# Designing a minibinder against D-aminoacyl-tRNA deacylase

The target is a gammaproteobacterial D-aminoacyl-tRNA deacylase, an enzyme that removes D-amino acids from mischarged tRNAs. The site combines an exposed strand edge with a neighbouring surface of hydrophobic and polar side chains.

Target sequence: MIALIQRVTQAKVAVDSQTIGEIEQGLLVFLGVEKEDDQQKAQRLCEKVVGYRVFSDENGKMNLNVQQANGSLLVISQFTLAADTQKGLRPGFSRGAEPQKADELYRYFVEQCRATGVKTEMGQFAADMKVSLTNDGPVTFWLQI

Starting binder sequence: EEEEEEEAEAKGVIALVLLALESARPTGGTATIQIDAPGVKALAKLPSAKVDPKTGTVTITNPSERDIERVYRELSKVIGREPLRLISLDFVIQ

In silico complex, binder last:
């Protein structure tokens, strides 16, 4: 399971010109669900994302995770994310999961994020989504379980 | 630990740009990418890319599969030589 995370000052997702998820400071998370994924991998990836120390403390050091920084999560499902990057060339496929499994694990991942107490916004699975983001510094990471 | 973070960051910027470009393909859609000068130089090599010199944003409409492969190669050359910093991104997921 793949999480492409960016530290953002704002991000939003819109469907049919209606904003359905929006955050200010936090992490924008593109979630890629792979064929061999399960709930245990989703939970481990959630722990890795929520625990990832990319927010500055009082001394300007990246010692805080999103929860400690009182940031939010915006989680967007993206099937093609699983296809793209593993070898530094255009990838041979690690193919994404079937749509039903991808939707179920996406919803489960969001539920795990919410269970931590972090405010978690989400997109709409399989919708035409307009995504906009403003990165907060050069903080973009690919996390994988 | 430092090595793991650097590798994840390098993959992340490239993966995000490729994600936006792949999303633009199915419908002749557009990705708008604000990125630093090394990234602009790489993206500007595409025939479909329009650079706004006032803002340094790159707008790419309906990139071919070969265009996406070229962007991957050009951005990969930048990683490890210069910082690659994505500033903002607007695109459509379908």
């Amino acid at each position: 399971m793949i999480a492409l995370i960016q530290r953002v000052t704002q991000a939003k997702v819109a469907v049919d010109s209606q904003t359905i998820g929006e955050i200010e400071q936090g992490l924008l998370v593109f979630l890629g669900v792979e064929k061999e994924d399960d709930q245990q991998k989703a939970q481990r990836l959630c722990e890795k994302v929520v625990g990832y120390r990319v927010f500055s403390d009082e001394n300007g050091k990246m010692n805080l995770n999103v929860q400690q920084a009182n940031g939010s999560l915006l989680v967007i499902s993206q099937f093609t994310l699983a296809a793209d990057t593993q070898k530094g060339l255009r990838p041979g496929f690690s193919r994404g999961a079937e749509p039903q499994k991808a939707d179920e694990l996406y919803r489960y991942f969001v539920e795990q994020c919410r269970a931590t107490g972090v405010k978690t916004e989400m997109g709409q699975f399989a919708a035409d989504m307009k995504v906009s983001l403003t990165n907060d510094g050069p903080v973009t990471f690919w996390l994988q379980i | 630990e430092e090595e793991e973070e650097e590798e994840a960051e390098a993959k992340g910027v490239i993966a995000l740009v490729l994600l936006a470009l792949e999303s633009a393909r199915p419908t002749g859609g557009t990705a708008t990418i604000q990125i630093d000068a090394p990234g602009v130089k790489a993206l500007a090599k595409l025939p479909s890319a329009k650079v706004d010199p006032k803002t340094g944003t790159v707008t790419i409409t309906n990139p071919s599969e070969r265009d996406i492969e070229r962007v991957y190669r050009e951005l990969s050359k930048v990683i490890g030589r210069e910082p690659l910093r994505l500033i903002s991104l607007d695109f459509v997921i379908q």

The 94-residue binder lays its first helix against target Leu4, Gln6, Phe30 and Gln78, while its fourth strand pairs with the target backbone from Met129 to Asn135. Every structure and binding outcome here is a computed prediction, and none comes from an experiment. Each round makes substitutions in the best binder so far, the incumbent, and is judged against it.

## Leu16Phe/Tyr72Gln

What happens when Leu16Phe is paired with Tyr72Gln? Computed binding goes down, and the starting design stays. Binder Leu16 rests against target Leu4, Gln6 and Phe30, whereas binder Tyr72 only grazes target Lys87. The variant cannot be placed reliably on the target, so crowding by the new ring is only a guess.

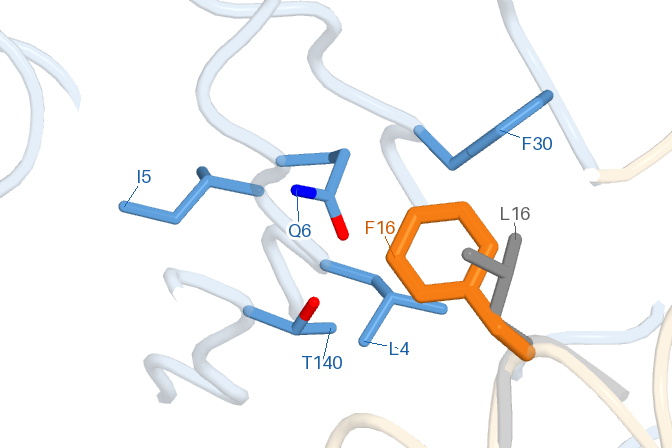
Leu16Phe, with the old side chain in gray, the new one in orange, and target residues including Leu4, Gln6 and Phe30 in blue. Dashes in these pictures mark polar contacts in a single prediction; the discussion ignores those that don't recur across predictions.

## Leu18Arg

Does Leu18Arg, in the first helix, make a difference? Predicted binding is about the same, and the incumbent stays. The leucine has no lasting partner on the target, while arginine hydrogen-bonds to the backbone of target Thr85. That bond may merely repay the cost of fixing a flexible side chain in place.

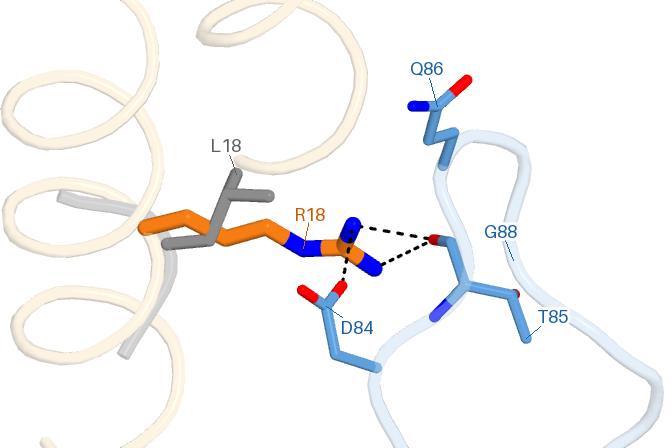
Leu18Arg beside target Asp84, Thr85 and Gln86.

## Leu18Ala/Leu19Ile/Phe91Pro/Ile93Ser

How does Leu18Ala/Leu19Ile/Phe91Pro/Ile93Ser fare? It underperforms in silico. Binder Phe91 and Ile93 had covered target Phe30 and Val131, but their replacements make no stable contact. Binder position 19 loosens, and 18 remains unengaged. The binder shifts, losing backbone bonds to target Met129, Val131, Leu133 and Asn135. Proline lacks the amide hydrogen used in strand pairing, making it a likely but unproven cause.

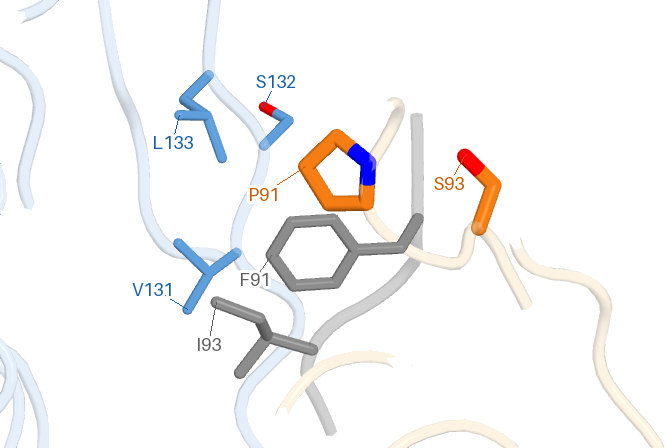
Ile93Ser and Phe91Pro near target Val131, Ser132 and Leu133, with the old binder laid onto the new pose.

## Gly12Ala/Pro26Leu

What do Gly12Ala/Pro26Leu do in the first helix? The design is predicted to bind far more tightly and becomes the incumbent. Where glycine only brushed target Leu4 and Thr140, alanine nestles against target Thr140, Phe141 and Trp142. Binder Glu9 also gains a hydrogen bond to that threonine's backbone.

Binder position 26 has no persistent contact before or after. Both new residues suit a helix better than the old ones, so a steadier helix may contribute alongside the packing.

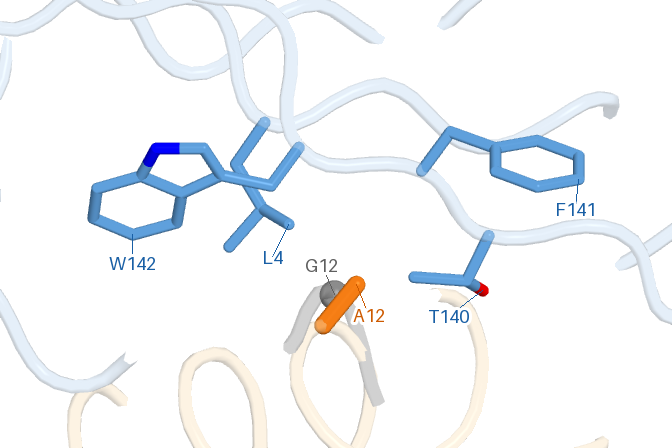
Gly12Ala with target Leu4, Thr140, Phe141 and Trp142.

## Ala12Gly/Asp90Glu

Which way does Ala12Gly/Asp90Glu move the prediction? Computed binding falls, and neither substitution is kept. Binder Glu90 retains the aspartate's contact with target Ser132 and adds a salt bridge to target Lys130. Glycine, however, gives up the packing on target Thr140, Phe141 and Trp142, and binder Glu9 loses its hydrogen bond. These losses seem to outweigh the new charge pair.

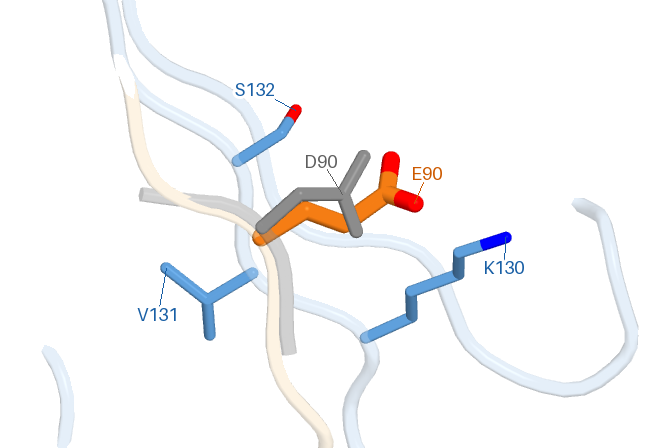
Asp90Glu alongside target Lys130, Val131 and Ser132.

## Ala12Phe

And Ala12Phe on its own? By the model, it is far less likely to bind. The ring keeps alanine's partners and also reaches target Thr85 and Leu89, but binder Val13 and Ala15 lose their contacts with target Thr140 and Trp142. A bulky residue probably props the helix away from the surface, even while touching more of the target itself.

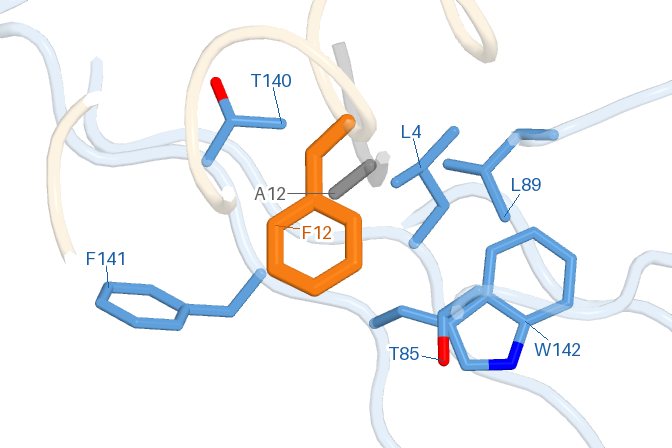
Ala12Phe among target Thr85, Leu89, Thr140, Phe141 and Trp142.

## Glu22Arg/Ser23Asn/Ile87Leu/Asp90Glu

What should we expect from Glu22Arg/Ser23Asn/Ile87Leu/Asp90Glu? It outperforms the incumbent in silico, and all four are carried forward. Binder Arg22 lies against target Thr80 and Leu89, where glutamate had no regular partner. Binder Asn23 turns a faint contact with target Gln78 into a hydrogen bond.

On the binder's strand, Leu87 keeps its backbone pairing and adds packing on target Pro138, while the longer Glu90 again forms a salt bridge with target Lys130. Any of these could contribute.

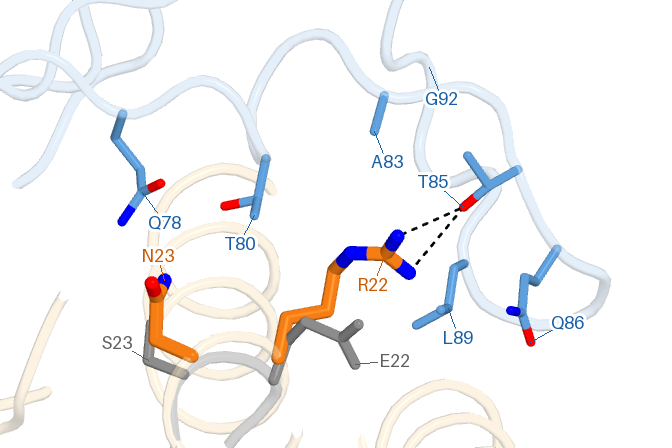
Glu22Arg and Ser23Asn near target Gln78, Thr80 and Leu89.

## Ala12Gly/Leu18Phe/Leu19Tyr/Arg85Val

Where does Ala12Gly/Leu18Phe/Leu19Tyr/Arg85Val lead? Predicted binding is much weaker. Glycine again sheds alanine's packing, binder Phe18 only skims target Leu89, and binder Val85 loses arginine's contact with target Pro138. Tyrosine stays on target Phe30 but trades Gln78 and Leu81 for Phe79. With contacts lost in so many places, no single substitution can take the blame.

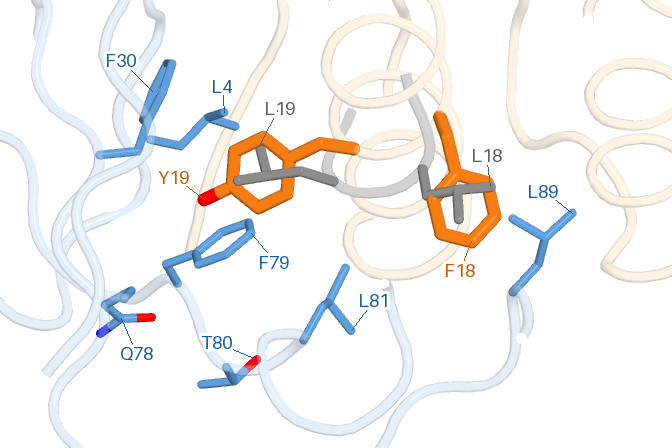
Leu19Tyr and Leu18Phe with target Phe30, Gln78, Phe79, Leu81 and Leu89.

## Asn23Ala/Ile68Phe/Glu69Gln/Leu89Asn

How does the model judge Asn23Ala/Ile68Phe/Glu69Gln/Leu89Asn? It finds the variant far less likely to bind. Alanine cannot make the side-chain hydrogen bond to target Gln78, and binder positions 68 and 69 let go of target Leu89 and Lys87. Binder Asn89 preserves strand pairing and bonds to target Asn135, but no longer packs against target Leu133. New polar contacts apparently fail to cover these losses.

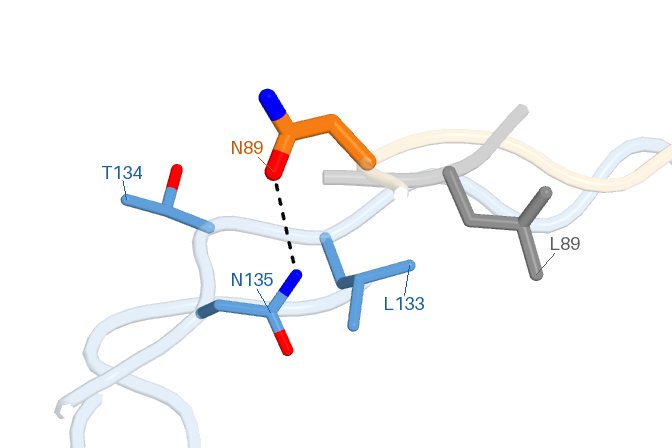
Binder Leu89Asn opposite target Leu133, Thr134 and Asn135.

## Val92Asp

Is a charge on the strand, through Val92Asp, a help or a hindrance? Computed binding goes up, giving a new incumbent. Valine simply leaned on target Lys130, whereas aspartate forms a salt bridge with it, taking over from binder Glu90. Binder Gln94 also gains a hydrogen bond to target Asp128, and binder Ile93 regains target Phe30. Position 92 may be the better place from which to meet the lysine.

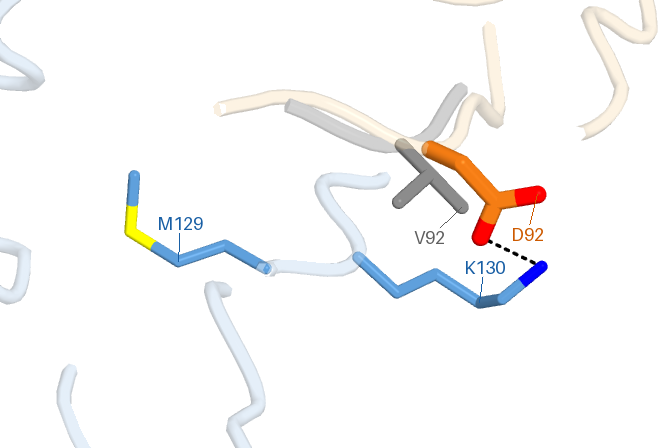
Val92Asp next to target Met129 and Lys130.

## Leu19Ile/Glu65Asp

Do the conservative substitutions Leu19Ile/Glu65Asp matter? Together they are predicted to bind more weakly. Binder position 65 has no settled contact in either form, but isoleucine at 19 loses target Phe30 while keeping Gln78 and Leu81. Branching next to the backbone plausibly gives it a poorer shape for spanning this patch.

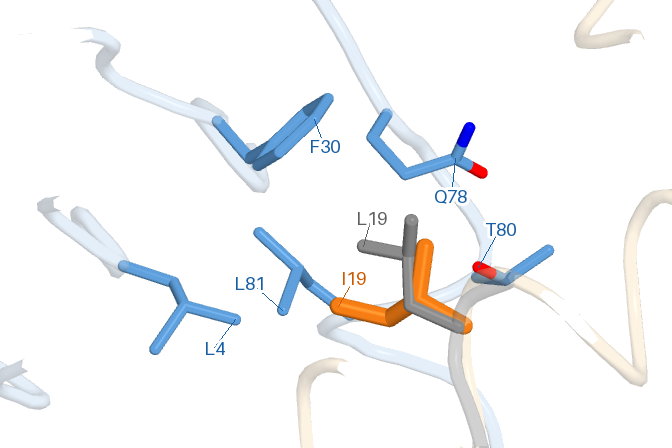
Leu19Ile facing target Phe30, Gln78 and Leu81.

## Leu19Met/Asp36Asn/Thr57Ile/Ile93Ala

What comes of Leu19Met/Asp36Asn/Thr57Ile/Ile93Ala? The design is more likely to bind, by the model, and takes over as incumbent. Flexible methionine covers target Phe30, Gln78 and Leu81, as leucine did. Binder Ala93 keeps the backbone bond to target Met129 but gives up isoleucine's packing, and binder positions 36 and 57 never engage the target steadily. The contacts do not explain this gain.

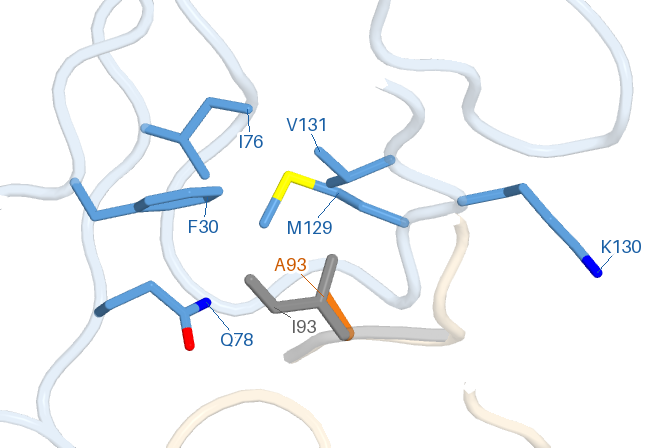
Ile93Ala with target Phe30, Gln78, Met129 and Val131.

## Glu9Trp/Glu65Ile/Ser88Met/Ala93Tyr

Suppose we make Glu9Trp/Glu65Ile/Ser88Met/Ala93Tyr: what then? Computed binding drops sharply. Tyrosine adds packing on target Ile76, Gln78, Met129 and Val131, binder Ile65 settles on target Pro91, and binder position 88 remains marginal. Yet tryptophan loses glutamate's bond to the target Thr140 backbone, and binder Asp92 cedes its salt bridge to Glu90. Added contacts may cost more elsewhere than they bring.

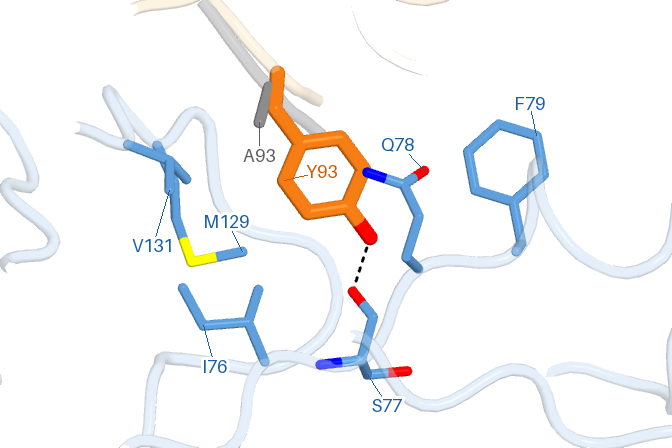
Ala93Tyr among target Ile76, Ser77, Gln78, Met129 and Val131.

## Ala12Gly/Met19Leu/Arg22Glu/Leu26Arg

How does the first helix take Ala12Gly/Met19Leu/Arg22Glu/Leu26Arg? The variant underperforms in silico. Binder positions 19 and 22 keep their partners, but glycine again loses the packing on target Thr140 and Phe141. Binder Leu26 by now rests on target Phe79, which arginine hardly touches. Looser packing at both ends of the helical contact is a reasonable explanation.

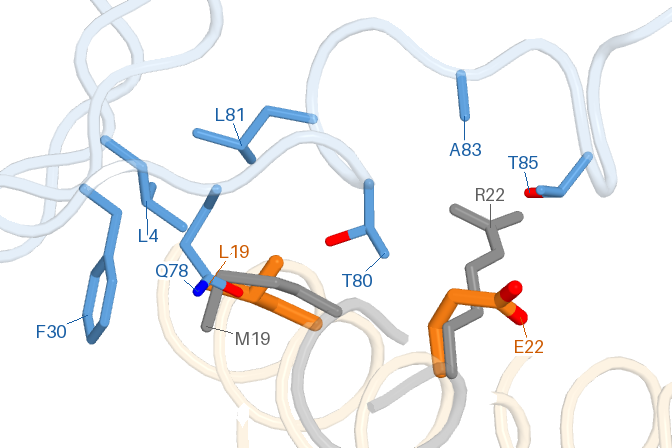
Met19Leu and Arg22Glu near target Phe30, Gln78, Thr80 and Leu81.

## Ala12Glu/Leu26Phe

What about Ala12Glu/Leu26Phe? It is predicted to bind far more weakly. Phenylalanine maintains leucine's contact with target Phe79. Glutamate touches target Thr140 and Trp142 but loses Phe141, and binder Glu9 and Val13 lose their hold on that threonine. This echoes Ala12Phe and suggests little room at position 12, although the pair is not separated here.

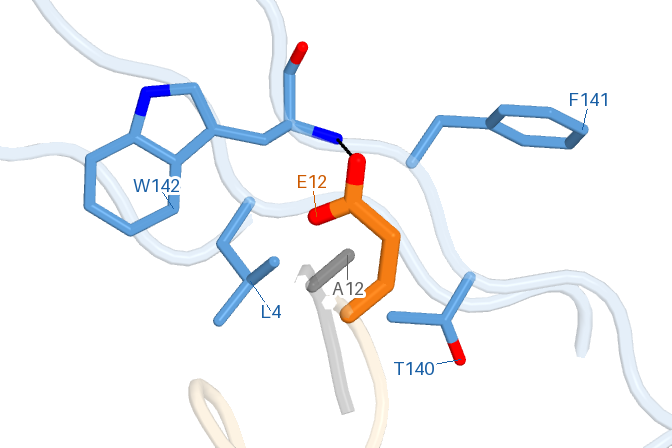
Ala12Glu beside target Thr140, Phe141 and Trp142.

## Val13Ala/Arg85Trp/Ala93Met/Gln94Trp

Does Val13Ala/Arg85Trp/Ala93Met/Gln94Trp raise or lower computed binding? It lowers it greatly. Binder Trp85 stays on target Pro138, and binder Met93 adds packing much as tyrosine did. However, binder Ala13 scarcely reaches target Thr140, and binder Trp94 exchanges hydrogen bonds with target Gln78 and Asp128 for contact with Phe79. The lost interactions may matter more than the added hydrophobic surface.

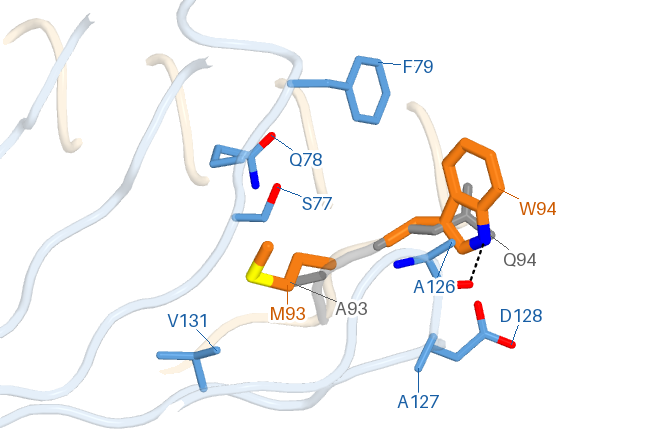
Ala93Met and Gln94Trp with target Gln78, Phe79, Asp128 and Val131.

## Glu9Ser/Asn23Ile/Glu90Asp/Phe91Pro

What follows from Glu9Ser/Asn23Ile/Glu90Asp/Phe91Pro? The model makes binding far less likely and finds no dependable arrangement. In the incumbent, binder Glu9 and Asn23 supply hydrogen bonds, binder Glu90 lies on target Lys130 and Ser132, and binder Phe91 covers target Phe30 and Val131. Proline may again disrupt strand pairing, but there are no trustworthy new contacts to confirm it.

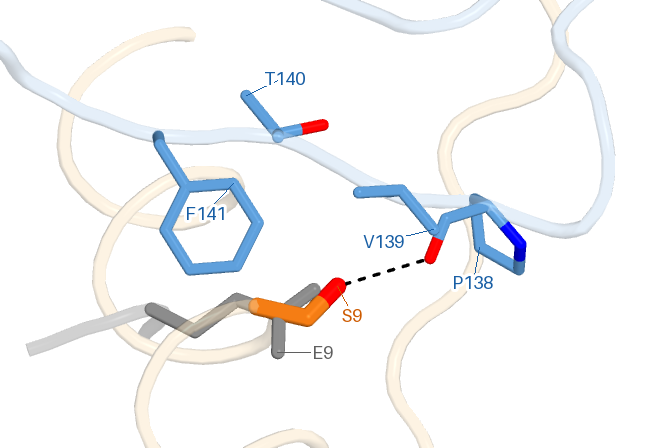
Glu9Ser near target Pro138, Val139, Thr140 and Phe141.

## Met19Thr/Leu89Thr/Glu90Tyr/Ala93His

How does Met19Thr/Leu89Thr/Glu90Tyr/Ala93His compare? It underperforms by a wide margin in silico. Threonines replace the hydrophobic side chains that met target Phe30, Leu81 and Leu133, while rings enter the strand where it faced target Met129, Lys130 and Ser132. Lost packing is a plausible cause, but the modelled complex is too uncertain to tell.

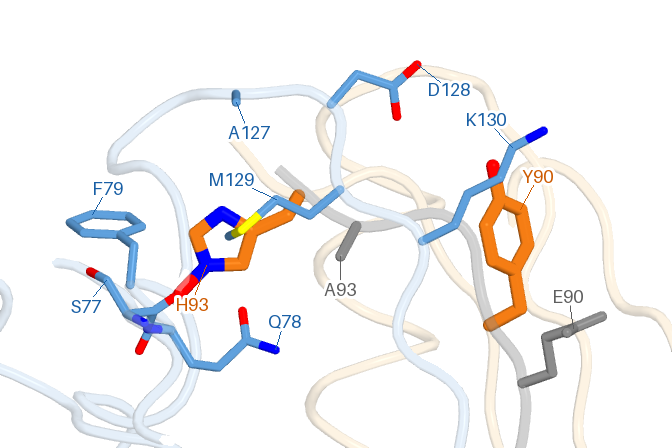
Ala93His and Glu90Tyr with target Gln78, Asp128, Met129 and Lys130.

## Glu9Gln/Leu18Val/Met19Phe/Tyr72Glu

What does Glu9Gln/Leu18Val/Met19Phe/Tyr72Glu bring? Computed binding falls steeply. Glutamine touches target Pro138 instead of bonding to Thr140, and binder positions 18 and 72 remain unengaged. Phenylalanine adds target Leu4 to methionine's partners, yet binder Ala12, Val13 and Ala15 each lose packing. The ring, the missing hydrogen bond, or both may unseat the helix.

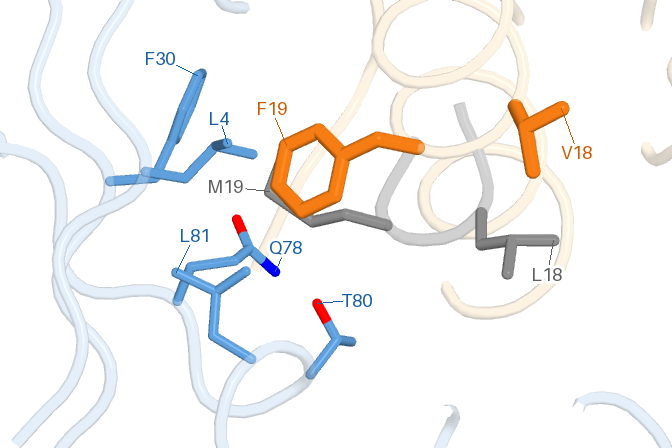
Met19Phe and Leu18Val near target Leu4, Phe30, Gln78 and Leu81.

## The resulting design

The best design is the incumbent from the Leu19Met/Asp36Asn/Thr57Ile/Ile93Ala round, which also carries Gly12Ala/Pro26Leu, Glu22Arg/Ser23Asn/Ile87Leu/Asp90Glu and Val92Asp. It is predicted to bind far more tightly than the start, and its interface is modelled with confidence.

Final binder sequence: EEEEEEEAEAKAVIALVLMALRNARLTGGTATIQINAPGVKALAKLPSAKVDPKTGIVTITNPSERDIERVYRELSKVIGREPLRLLSLEFDAQ

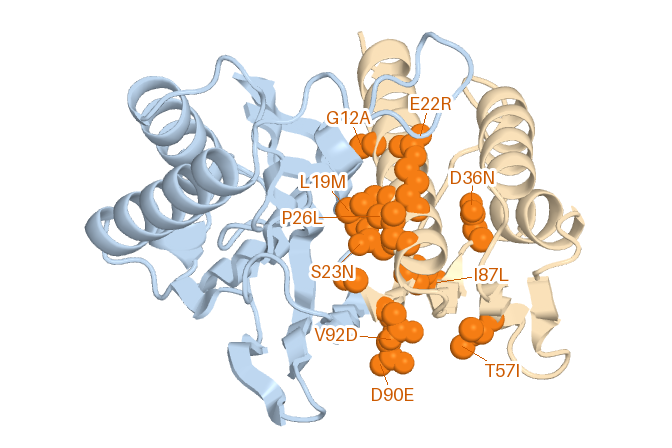
The final complex, with the target in pale blue, the binder in pale orange and the side chains that differ from the start as orange spheres.

## What does this target want from a binder?

Along the binder's first helix, the predictions favor a close fit. Alanine suits position 12, against target Thr140 and Phe141, supported by binder Val13, Ala15 and a hydrogen-bonding Glu9. Leucine at 16 and methionine or leucine at 19 cover the patch around target Phe30. Binder Arg22, Asn23 and Leu26 meet target Gln78 to Thr80, though each arrived with other substitutions.

Along the binder's fourth strand, they favor unbroken backbone pairing through positions 87, 89, 91 and 93, with hydrophobic side chains at the first three and alanine sufficient at the last. Aspartate at 92 pairs with target Lys130, and glutamine at 94 bonds to target Asp128.

The predictions disfavor glycine or large residues at binder position 12, proline at 91, aromatic or beta-branched residues at 19, and tyrosine, histidine or methionine at 93. Only Ala12Phe was tested alone, so the other warnings are inferences from combined substitutions. Throughout, a new contact is best judged together with what its neighbours lose.